# Mutating a minibinder against a Vibrio DUF4393 protein

The target is a DUF4393 domain-containing protein from Vibrio, possibly a single domain of it. Its site comprises an exposed β-strand with neighbouring strands, loops and helices.

Target sequence: MIPEVLSAVSSEKGLLTQIYTDLAKPGVSQVGAALGSVLGLGNTLLIPITLLNEKGRCVLQKNMESYKEQLKHETQDRIAEVPPEVGVPVLEKLTYVTNDEISELYVNLLAKASTHQSNDLAHPAFTRVIDSLSPDEAKILKALYLKNSVPFVDFIISNQDGTYRTLSMSVTNIPDIVELQNAGNIRAYLSNLESLGILNARRDIWSTDDSVYEQLDASYRPPGVTLDSGQKQNYNKGIFEITDFGKLFIIACCRKLNT

Starting minibinder, 86 residues: MSEEIRRLLRELAEAFPPDDELFVKRNDDDDDNEPTLLLRRPDGTEYESRRGFDADDLRRLIRRLRDGDDDDDLSDFFQLRKVSIR

Predicted structure:
Amino acid sequence: MIPEVLSAVSSEKGLLTQIYTDLAKPGVSQVGAALGSVLGLGNTLLIPITLLNEKGRCVLQKNMESYKEQLKHETQDRIAEVPPEVGVPVLEKLTYVTNDEISELYVNLLAKASTHQSNDLAHPAFTRVIDSLSPDEAKILKALYLKNSVPFVDFIISNQDGTYRTLSMSVTNIPDIVELQNAGNIRAYLSNLESLGILNARRDIWSTDDSVYEQLDASYRPPGVTLDSGQKQNYNKGIFEITDFGKLFIIACCRKLNT
Amino acid sequence: MSEEIRRLLRELAEAFPPDDELFVKRNDDDDDNEPTLLLRRPDGTEYESRRGFDADDLRRLIRRLRDGDDDDDLSDFFQLRKVSIR
């Protein structure tokens, strides 16, 4: 263990030094250097890490163990210094985030920021994206890895003159492919992902595979709709595109280092 | 859209590699307002038809793809719209 790493950590009056020492047990010096660099950013937090209670200490140590695990096979020449604009907000969150779906995203981002091969993925905006996600939304994004789009329908009631009104919007099969704790919130999730710049609803483009839309109709057609004379219950077709920003976010935050 | 066109679009999509995706795109800002075809590769590369399509266009594309050697280059009908990223 190099003295400069110990000096950076020791400025935190013992707690960071103890966490560093516990995590950097006999092992590779490059993991110790990465740990020391990240934990040293604790000096810039508004609330010193030394004020953490026992639960906060255990949360941080667990999350930093997950970080260490991702870097264990990296050589020293691949380890990069984490920019404070990524490292500080992530470290702060890792002192109290206990939900595994959410903490994993922060740890993945931190690990990417810690290597030369991946740090171009570690956009500082991604910390604020993770801040805005529920665990269900994290599950959705993991399932969207390597996808370019997701088909959706808007259920409508159409009139003879070609006008229509919308019964429900943006209906997808995502609740069928992802086990959501709160599947009834799916529309709010998709709206949030669109507002975050990850998804883009396109109603001017649709898949030629009619079966995907017919399956959505069969599975999700609103029941009990009363139609006036000349009206029909129908749907309009669209797709959610996964944006370039969204694809980068999924690679950076929803995938572990080197996966 | 006619049932014939819908059937031909399904056949055309099946003639492309299974990981390719075929879409219809509405073009409200064109003078003739005709829909185009959009082909997306798995890596995110996109091609768009140079013009609208009818049943004969679809039948010719299907034949070209199923005959193999004659259909290696569809650049007379499709043009590059978007390069893949990453």
């Amino acid at each position: 263990m190099i003295p400069e790493v110990l000096s950076a950590v020791s400025s935190e009056k013992g707690l960071l030094t103890q966490i560093y020492t516990d995590l950097a047990k006999p092992g590779v010096s490059q993991v110790g250097a990465a740990l020391g660099s990240v934990l040293g950013l604790g000096n810039t937090l508004l609330i010193p890490i030394t004020l953490l209670n026992e639960k906060g200490r255990c949360v941080l140590q667990k999350n930093m163990e997950s970080y260490k695990e991702q870097l264990k096979h990296e050589t020293q020449d691949r380890i990069a210094e984490v920019p404070p604009e990524v490292g500080v907000p992530v470290l702060e969150k890792l002192t109290y985030v206990t939900n595994d779906e959410i903490s994993e995203l922060y740890v993945n981002l931190l690990a990417k920021a810690s290597t030369h091969q991946s740090n171009d993925l570690a956009h500082p905006a991604f910390t604020r994206v993770i801040d805005s996600l529920s665990p269900d939304e994290a599950k959705i994004l993991k399932a969207l890895y390597l996808k370019n789009s997701v088909p959706f329908v808007d259920f409508i009631i159409s009139n003879q003159d070609g006008t229509y009104r919308t019964l429900s919007m943006s209906v997808t099969n995502i609740p069928d492919i992802v086990e959501l704790q709160n599947a009834g919130n799916i529309r709010a999730y998709l709206s949030n992902l669109e507002s975050l710049g990850i998804l883009n609803a396109r109603r001017d483009i649709w898949s030629t595979d009619d079966s995907v839309y017919e399956q959505l109709d069969a599975s999700y057609r609103p029941p009990g709709v009363t139609l006036d004379s000349g009206q029909k219950q129908n749907y309009n077709k669209g797709i959610f595109e996964i944006t370039d920003f969204g694809k980068l976010f999924i690679i950076a935050c929803c995938r572990k280092l080197n996966t | 859209m006619s049932e014939e066109i819908r059937r031909l679009l399904r056949e055309l999509a099946e003639a492309f590699p299974p990981d390719d995706e075929l879409f219809v795109k509405r073009n409200d800002d064109d003078d003739d307002n005709e829909p185009t075809l959009l082909l997306r590769r798995p890596d995110g590369t996109e091609y768009e038809s140079r013009r609208g399509f009818d049943a004969d266009d679809l039948r010719r594309l299907i034949r070209r793809l199923r005959d193999g050697d004659d259909d290696d280059d569809l650049s007379d009908f499709f043009q590059l719209r978007k390069v893949s990223i990453r």

All structures and binding effects here are computed rather than measured, and may be mistaken.

In the starting model, the binder's first strand pairs with the target segment from Asp204 to Thr208, while its second strand lies near target Asn148. Throughout, residues numbered above 100 belong to the target, and the rest to the binder.

## p.Glu21Arg and p.Lys25Met

In this variant, interaction with the target is predicted to be strongly disfavoured. Both mutations lie in the first strand. Arg21 loses the faint contact of Glu21 with target Ser149, while Met25 rests against Ile205 as lysine did. These small differences do not explain the loss, and neither mutation can be singled out. The starting design remains the running best.

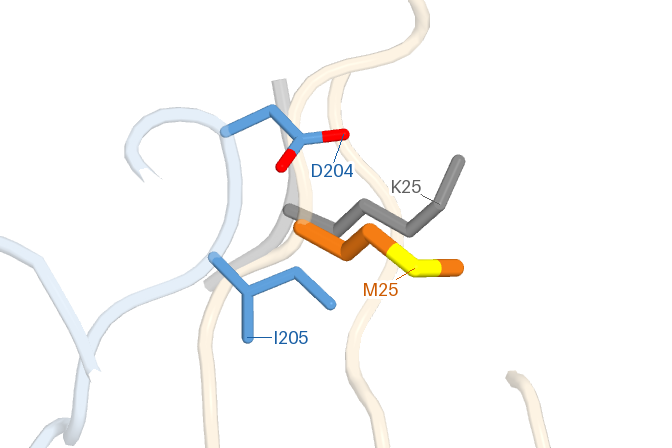
The p.Lys25Met mutation, with the old side chain in gray, the new in orange, and target Asp204 and Ile205 in blue. In every panel, a dashed line is a polar contact in that particular model; some don't hold up in repeat predictions, and the text doesn't count them.

## p.Glu21Gln

For p.Glu21Gln, the predicted outcome is essentially no change in affinity. Glutamine keeps the shape of glutamate without its charge and only brushes target Asn148 and Ser149. Binder Leu38 gains contact with Ile205, to no evident benefit. The negative charge seems dispensable, but the mutation is not kept.

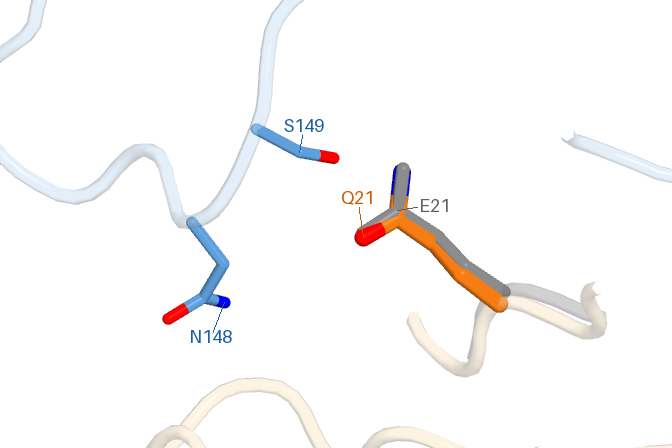
The p.Glu21Gln mutation beside target Asn148 and Ser149.

## p.Arg26Pro and p.Ile85Ala

The computed binding outlook for this pair is strongly negative. In the running best, Arg26, just past the first strand, hydrogen-bonds to the backbone of target Arg203 and Asp204 and lies against Asp204 and Trp206. Ile85, in the binder's tail, touches Asp244. The variant cannot be placed reliably on the target, so its contacts are unknown, and it is discarded.

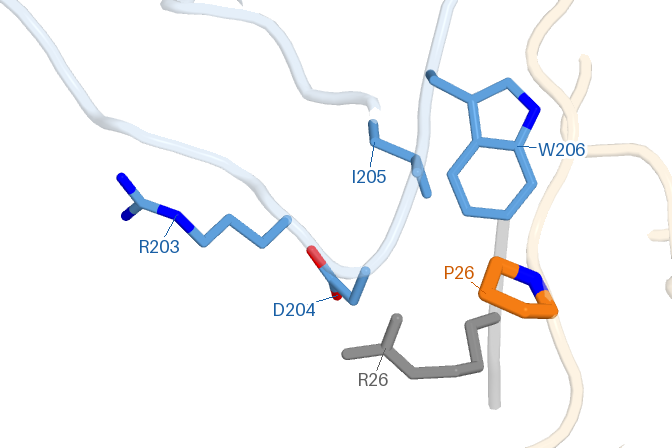
The p.Arg26Pro mutation with target Arg203, Asp204, Ile205 and Trp206.

## p.Arg26Pro

If we introduce p.Arg26Pro alone, we expect much looser binding. Again no reliable binding arrangement emerges, so proline is sufficient for a large loss. It lacks both a backbone NH and arginine's long side chain, and probably disrupts the pairing with target Asp204. Arg26 stays.

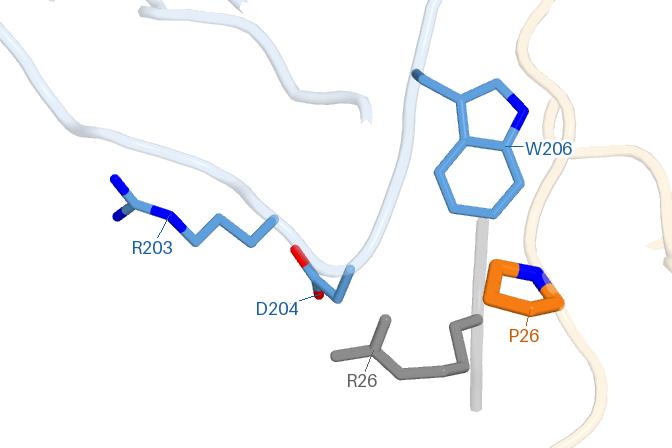
The p.Arg26Pro mutation near target Arg203, Asp204 and Trp206.

## p.Ile85Leu

Taken on its own, p.Ile85Leu appears binding-neutral in the model. Leucine meets target Asp244 as isoleucine does, suggesting that this tail position tolerates different branching in a nonpolar side chain of equal size. The running best is unchanged.

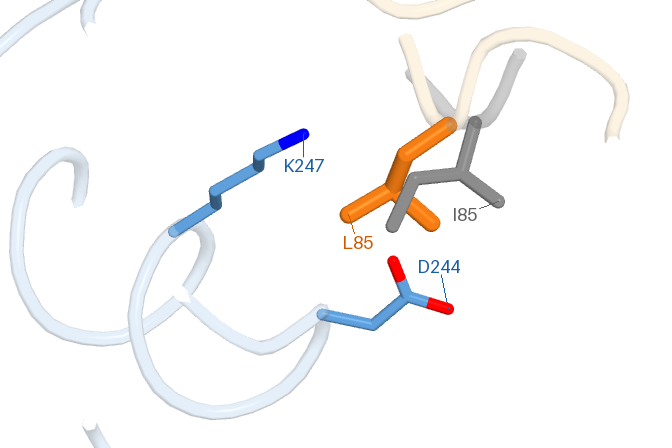
The p.Ile85Leu mutation beside target Asp244 and Lys247.

## p.Phe23Leu

With p.Phe23Leu, interaction with the target is predicted to be favoured. Phe23, in the middle of the first strand, contacts target Ile205, Trp206, Ser207 and Ile239; leucine keeps all but Ile239. Elsewhere, binder Glu21 replaces Arg40 as a hydrogen-bond partner of Ser149, Leu38 meets Ile205, and the Arg41 backbone bonds to Asn148. The smaller side chain may let its neighbours settle against the target. This variant becomes the running best.

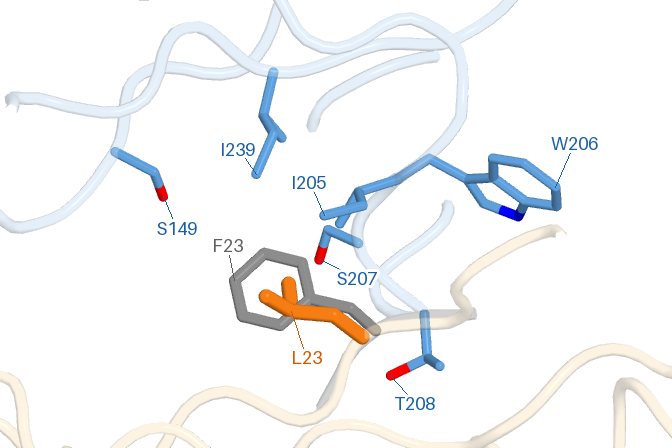
The p.Phe23Leu mutation among target Ile205, Trp206, Ser207 and Ile239.

## p.Leu23Phe and p.Asp29Asn

For this pair, the predicted outcome is a loss of affinity. Phe23 regains target Ile239, but binder Glu21 loses its bond to Ser149 and Ile85 its contact with Leu248. Loop position 29 makes no lasting target contact as either residue. Given the preceding variant, the return to phenylalanine is the likelier cause. Neither mutation is kept.

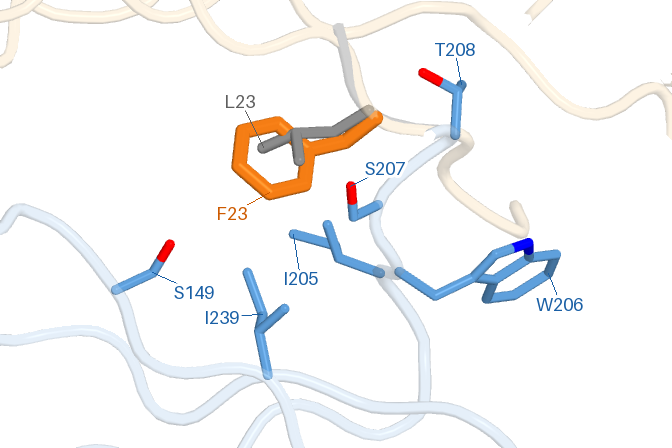
The p.Leu23Phe mutation among target Ile205, Trp206, Ser207 and Ile239.

## p.Lys25Trp

The modelled binding outlook for p.Lys25Trp is negative. Tryptophan preserves lysine's contact with target Ile205 and adds packing and a hydrogen bond to Asp204. However, binder Arg26 loses its own packing against Asp204 and its bond to the Arg203 backbone, and Arg6 loses a salt bridge to Asp210. The bulky ring seems to gain contacts at its neighbour's expense. Lys25 stays.

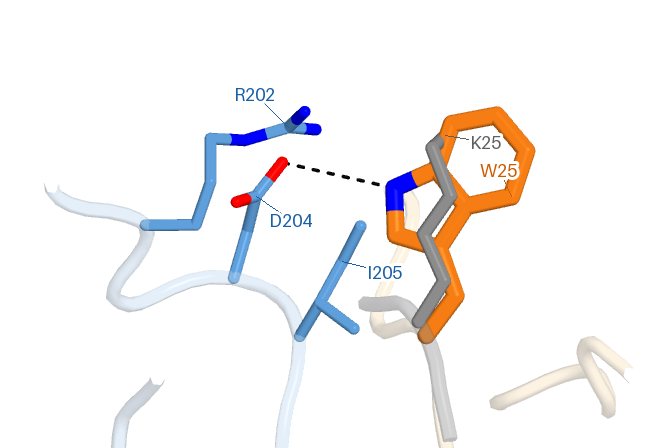
The p.Lys25Trp mutation with target Arg202, Asp204 and Ile205.

## p.Ala13Val

If we introduce p.Ala13Val, the prediction is much looser binding. Both residues, in the first helix, only graze target Thr208, so the contacts do not explain the result. Valine's β-branched side chain may suit the helix poorly or crowd the binder's own fold. Ala13 is retained.

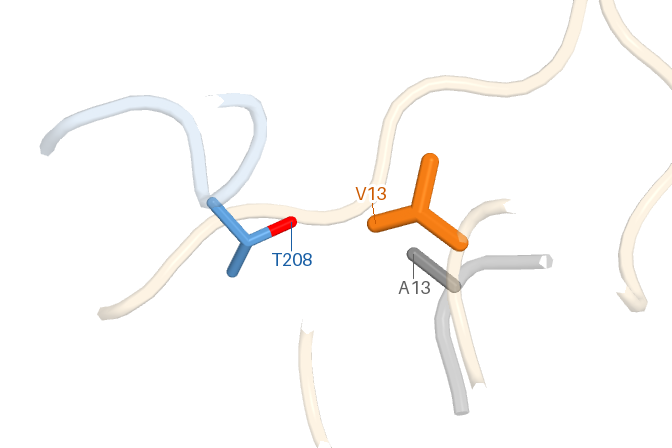
The p.Ala13Val mutation near target Thr208.

## p.Arg86His

By itself, p.Arg86His is predicted to be about neutral for binding. The terminal residue trades a salt bridge with target Asp120 for a glancing contact with Ile251, and binder Arg6 loses its bridge to Asp210. Both ion pairs may contribute little, as is common where water competes for the charges. The running best stands.

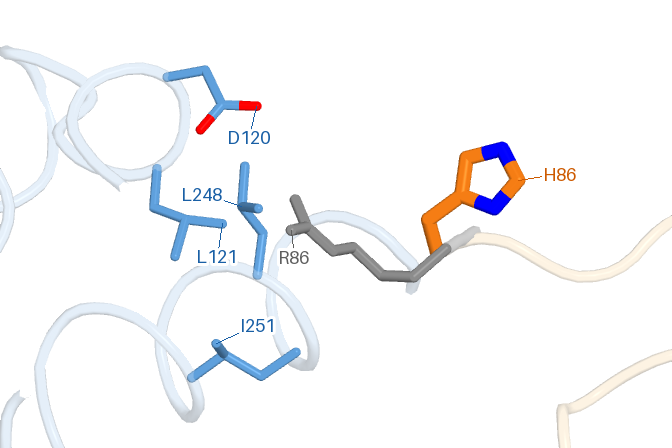
The p.Arg86His mutation with target Asp120, Leu121, Leu248 and Ile251.

## p.Leu23Trp

With p.Leu23Trp, interaction is expected to be strongly disfavoured. Tryptophan keeps target Ile205 and Ser207 and reaches Ser149 and Ile239, but leaves Trp206, and the binder shifts. Although binder Arg6 and Val24 gain contacts, Leu22 loses its backbone hydrogen bonds to Thr208, and Glu21 its bond to Ser149. The ring is probably too large to fit without prying open the strand pairing. The mutation is dropped.

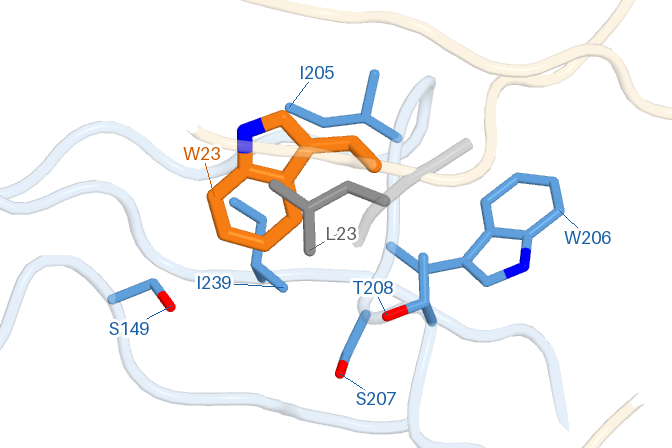
The p.Leu23Trp mutation among target Ser149, Ile205, Ser207, Thr208 and Ile239.

## p.Leu23Phe and p.Lys25Gln

For these mutations, the computed outcome is a loss of affinity. Phe23 again reaches target Ile239, while Gln25 exchanges lysine's packing against Ile205 for faint contacts with Arg202, Asp204 and Ile205. Binder Glu21 and Arg41 lose their bonds to Ser149 and Asn148, and Ile85 leaves Leu248. Glutamine's share of the loss is unresolved, and neither mutation is carried forward.

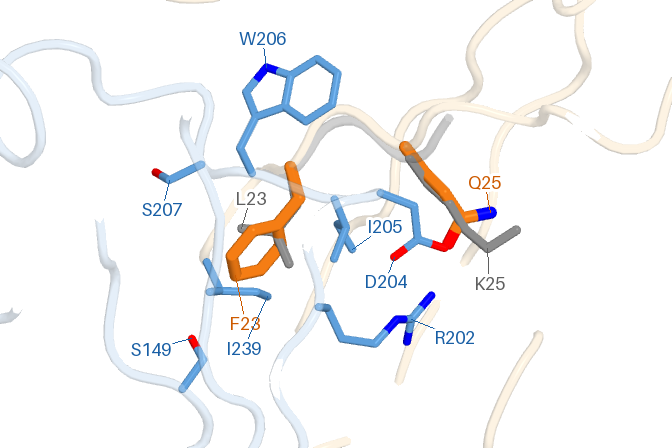
The p.Leu23Phe and p.Lys25Gln mutations with target Arg202, Asp204, Ile205 and Ile239.

## p.Leu23Phe and p.Arg40Ile

The predicted binding outlook for this combination is positive. Phe23 recovers target Ile239, and binder Glu21 loses its bond to Ser149. In the second strand, Ile40 keeps arginine's packing against Asn148 but gives up the salt bridge to Glu241.

Restoring Phe23 alone would recreate the starting design, so the gain points to Ile40. A compact, β-branched residue may support the strand and fit beside Asn148 better than a flexible, charged one. Both mutations enter the running best.

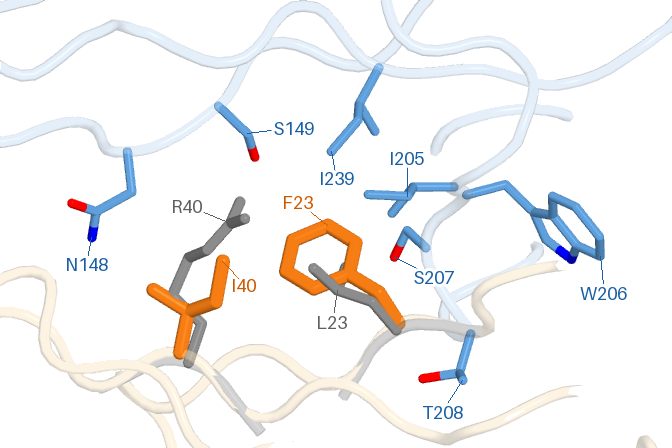
The p.Leu23Phe and p.Arg40Ile mutations with target Asn148, Ser149, Ile205 and Ile239.

## p.Arg26Gly

If we introduce p.Arg26Gly, we expect looser binding. Glycine preserves the backbone pairing with target Asp204 but loses the bond to Arg203 and the packing against Asp204 and Trp206. A new contact between binder Arg86 and Leu121 does not compensate. The arginine side chain therefore seems to matter, although glycine's flexibility may also carry a cost. Arg26 remains.

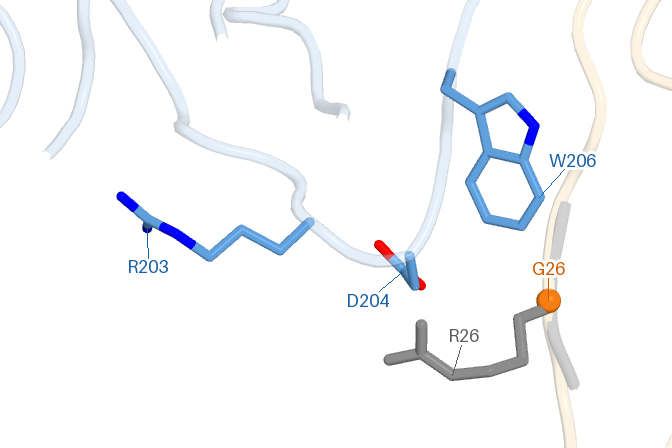
The p.Arg26Gly mutation beside target Arg203, Asp204 and Trp206.

## p.Leu22Tyr and p.Arg26Tyr

Taken together, these mutations are predicted to disfavour binding strongly. Leu22 and Arg26 hold opposite ends of the paired segment, at target Thr208 and Asp204. With both tyrosines, the binder has no dependable placement. The rings may disturb the pairing, but their effects cannot be separated, and both are discarded.

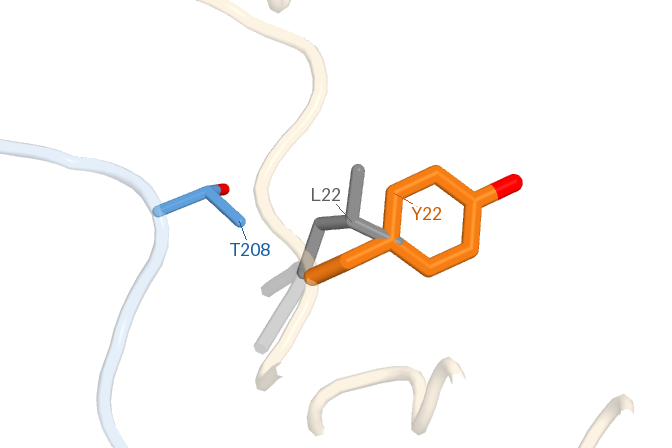
The p.Leu22Tyr mutation near target Thr208.

## p.Leu9Val

With p.Leu9Val, interaction is predicted to be largely unaffected. Valine in the first helix still touches target Thr208, so leucine's extra length seems unnecessary for this contact. The running best keeps Leu9.

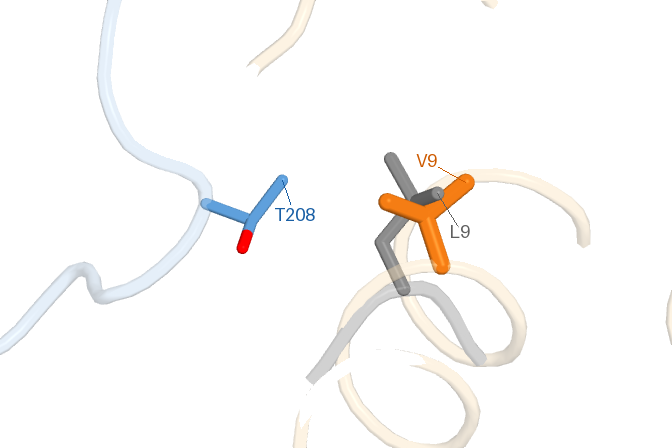
The p.Leu9Val mutation beside target Thr208.

## p.Glu21Gln in the Ile40 background

For p.Glu21Gln, the predicted outcome is again little change in affinity. Glutamate skims target Asn148 and Ser149, and glutamine only Ser149, consistent with a peripheral role. The mutation is not adopted.

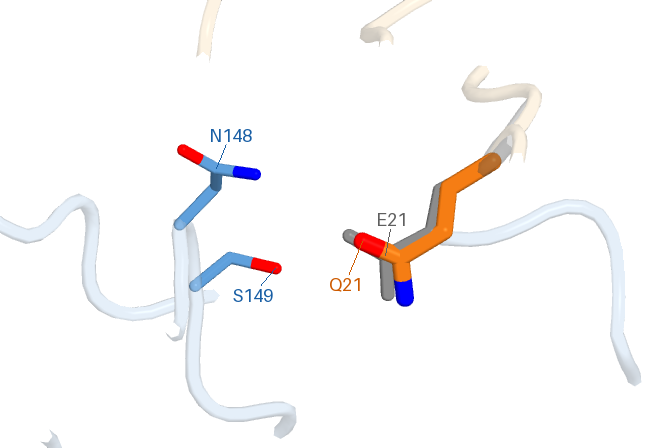
The p.Glu21Gln mutation near target Asn148 and Ser149.

## The final design and what the target wants

The best design overall comes from the p.Leu23Phe and p.Arg40Ile variant: MSEEIRRLLRELAEAFPPDDELFVKRNDDDDDNEPTLLLIRPDGTEYESRRGFDADDLRRLIRRLRDGDDDDDLSDFFQLRKVSIR

Because position 23 has returned to phenylalanine, p.Arg40Ile is its only difference from the start, yet it is predicted to be a far better binder, with a confidently modelled interface.

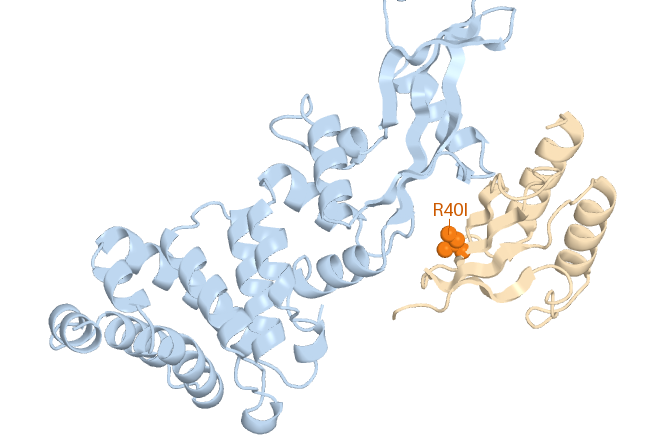
The final complex, with the target in pale blue, the binder in pale orange and the p.Arg40Ile side chain as orange spheres.

The predictions favour a binder strand whose backbone pairs through Leu22, Val24 and Arg26 with target Thr208, Trp206 and Asp204. Arginine is preferred at position 26, where it also reaches the Arg203 backbone and Trp206. Position 23 suits a hydrophobic side chain smaller than tryptophan: leucine outperforms phenylalanine alongside Arg40, but is untested with Ile40. Beside target Asn148, isoleucine is favoured over arginine at position 40, even at the cost of a salt bridge. No variant replacing Lys25 improves on it.

Binder positions 9, 21, 85 and 86 tolerate the single substitutions tried. The predictions argue against proline or glycine at 26, tryptophan at 23 or 25, and valine at 13, and more generally against new contacts gained at the expense of the paired strand.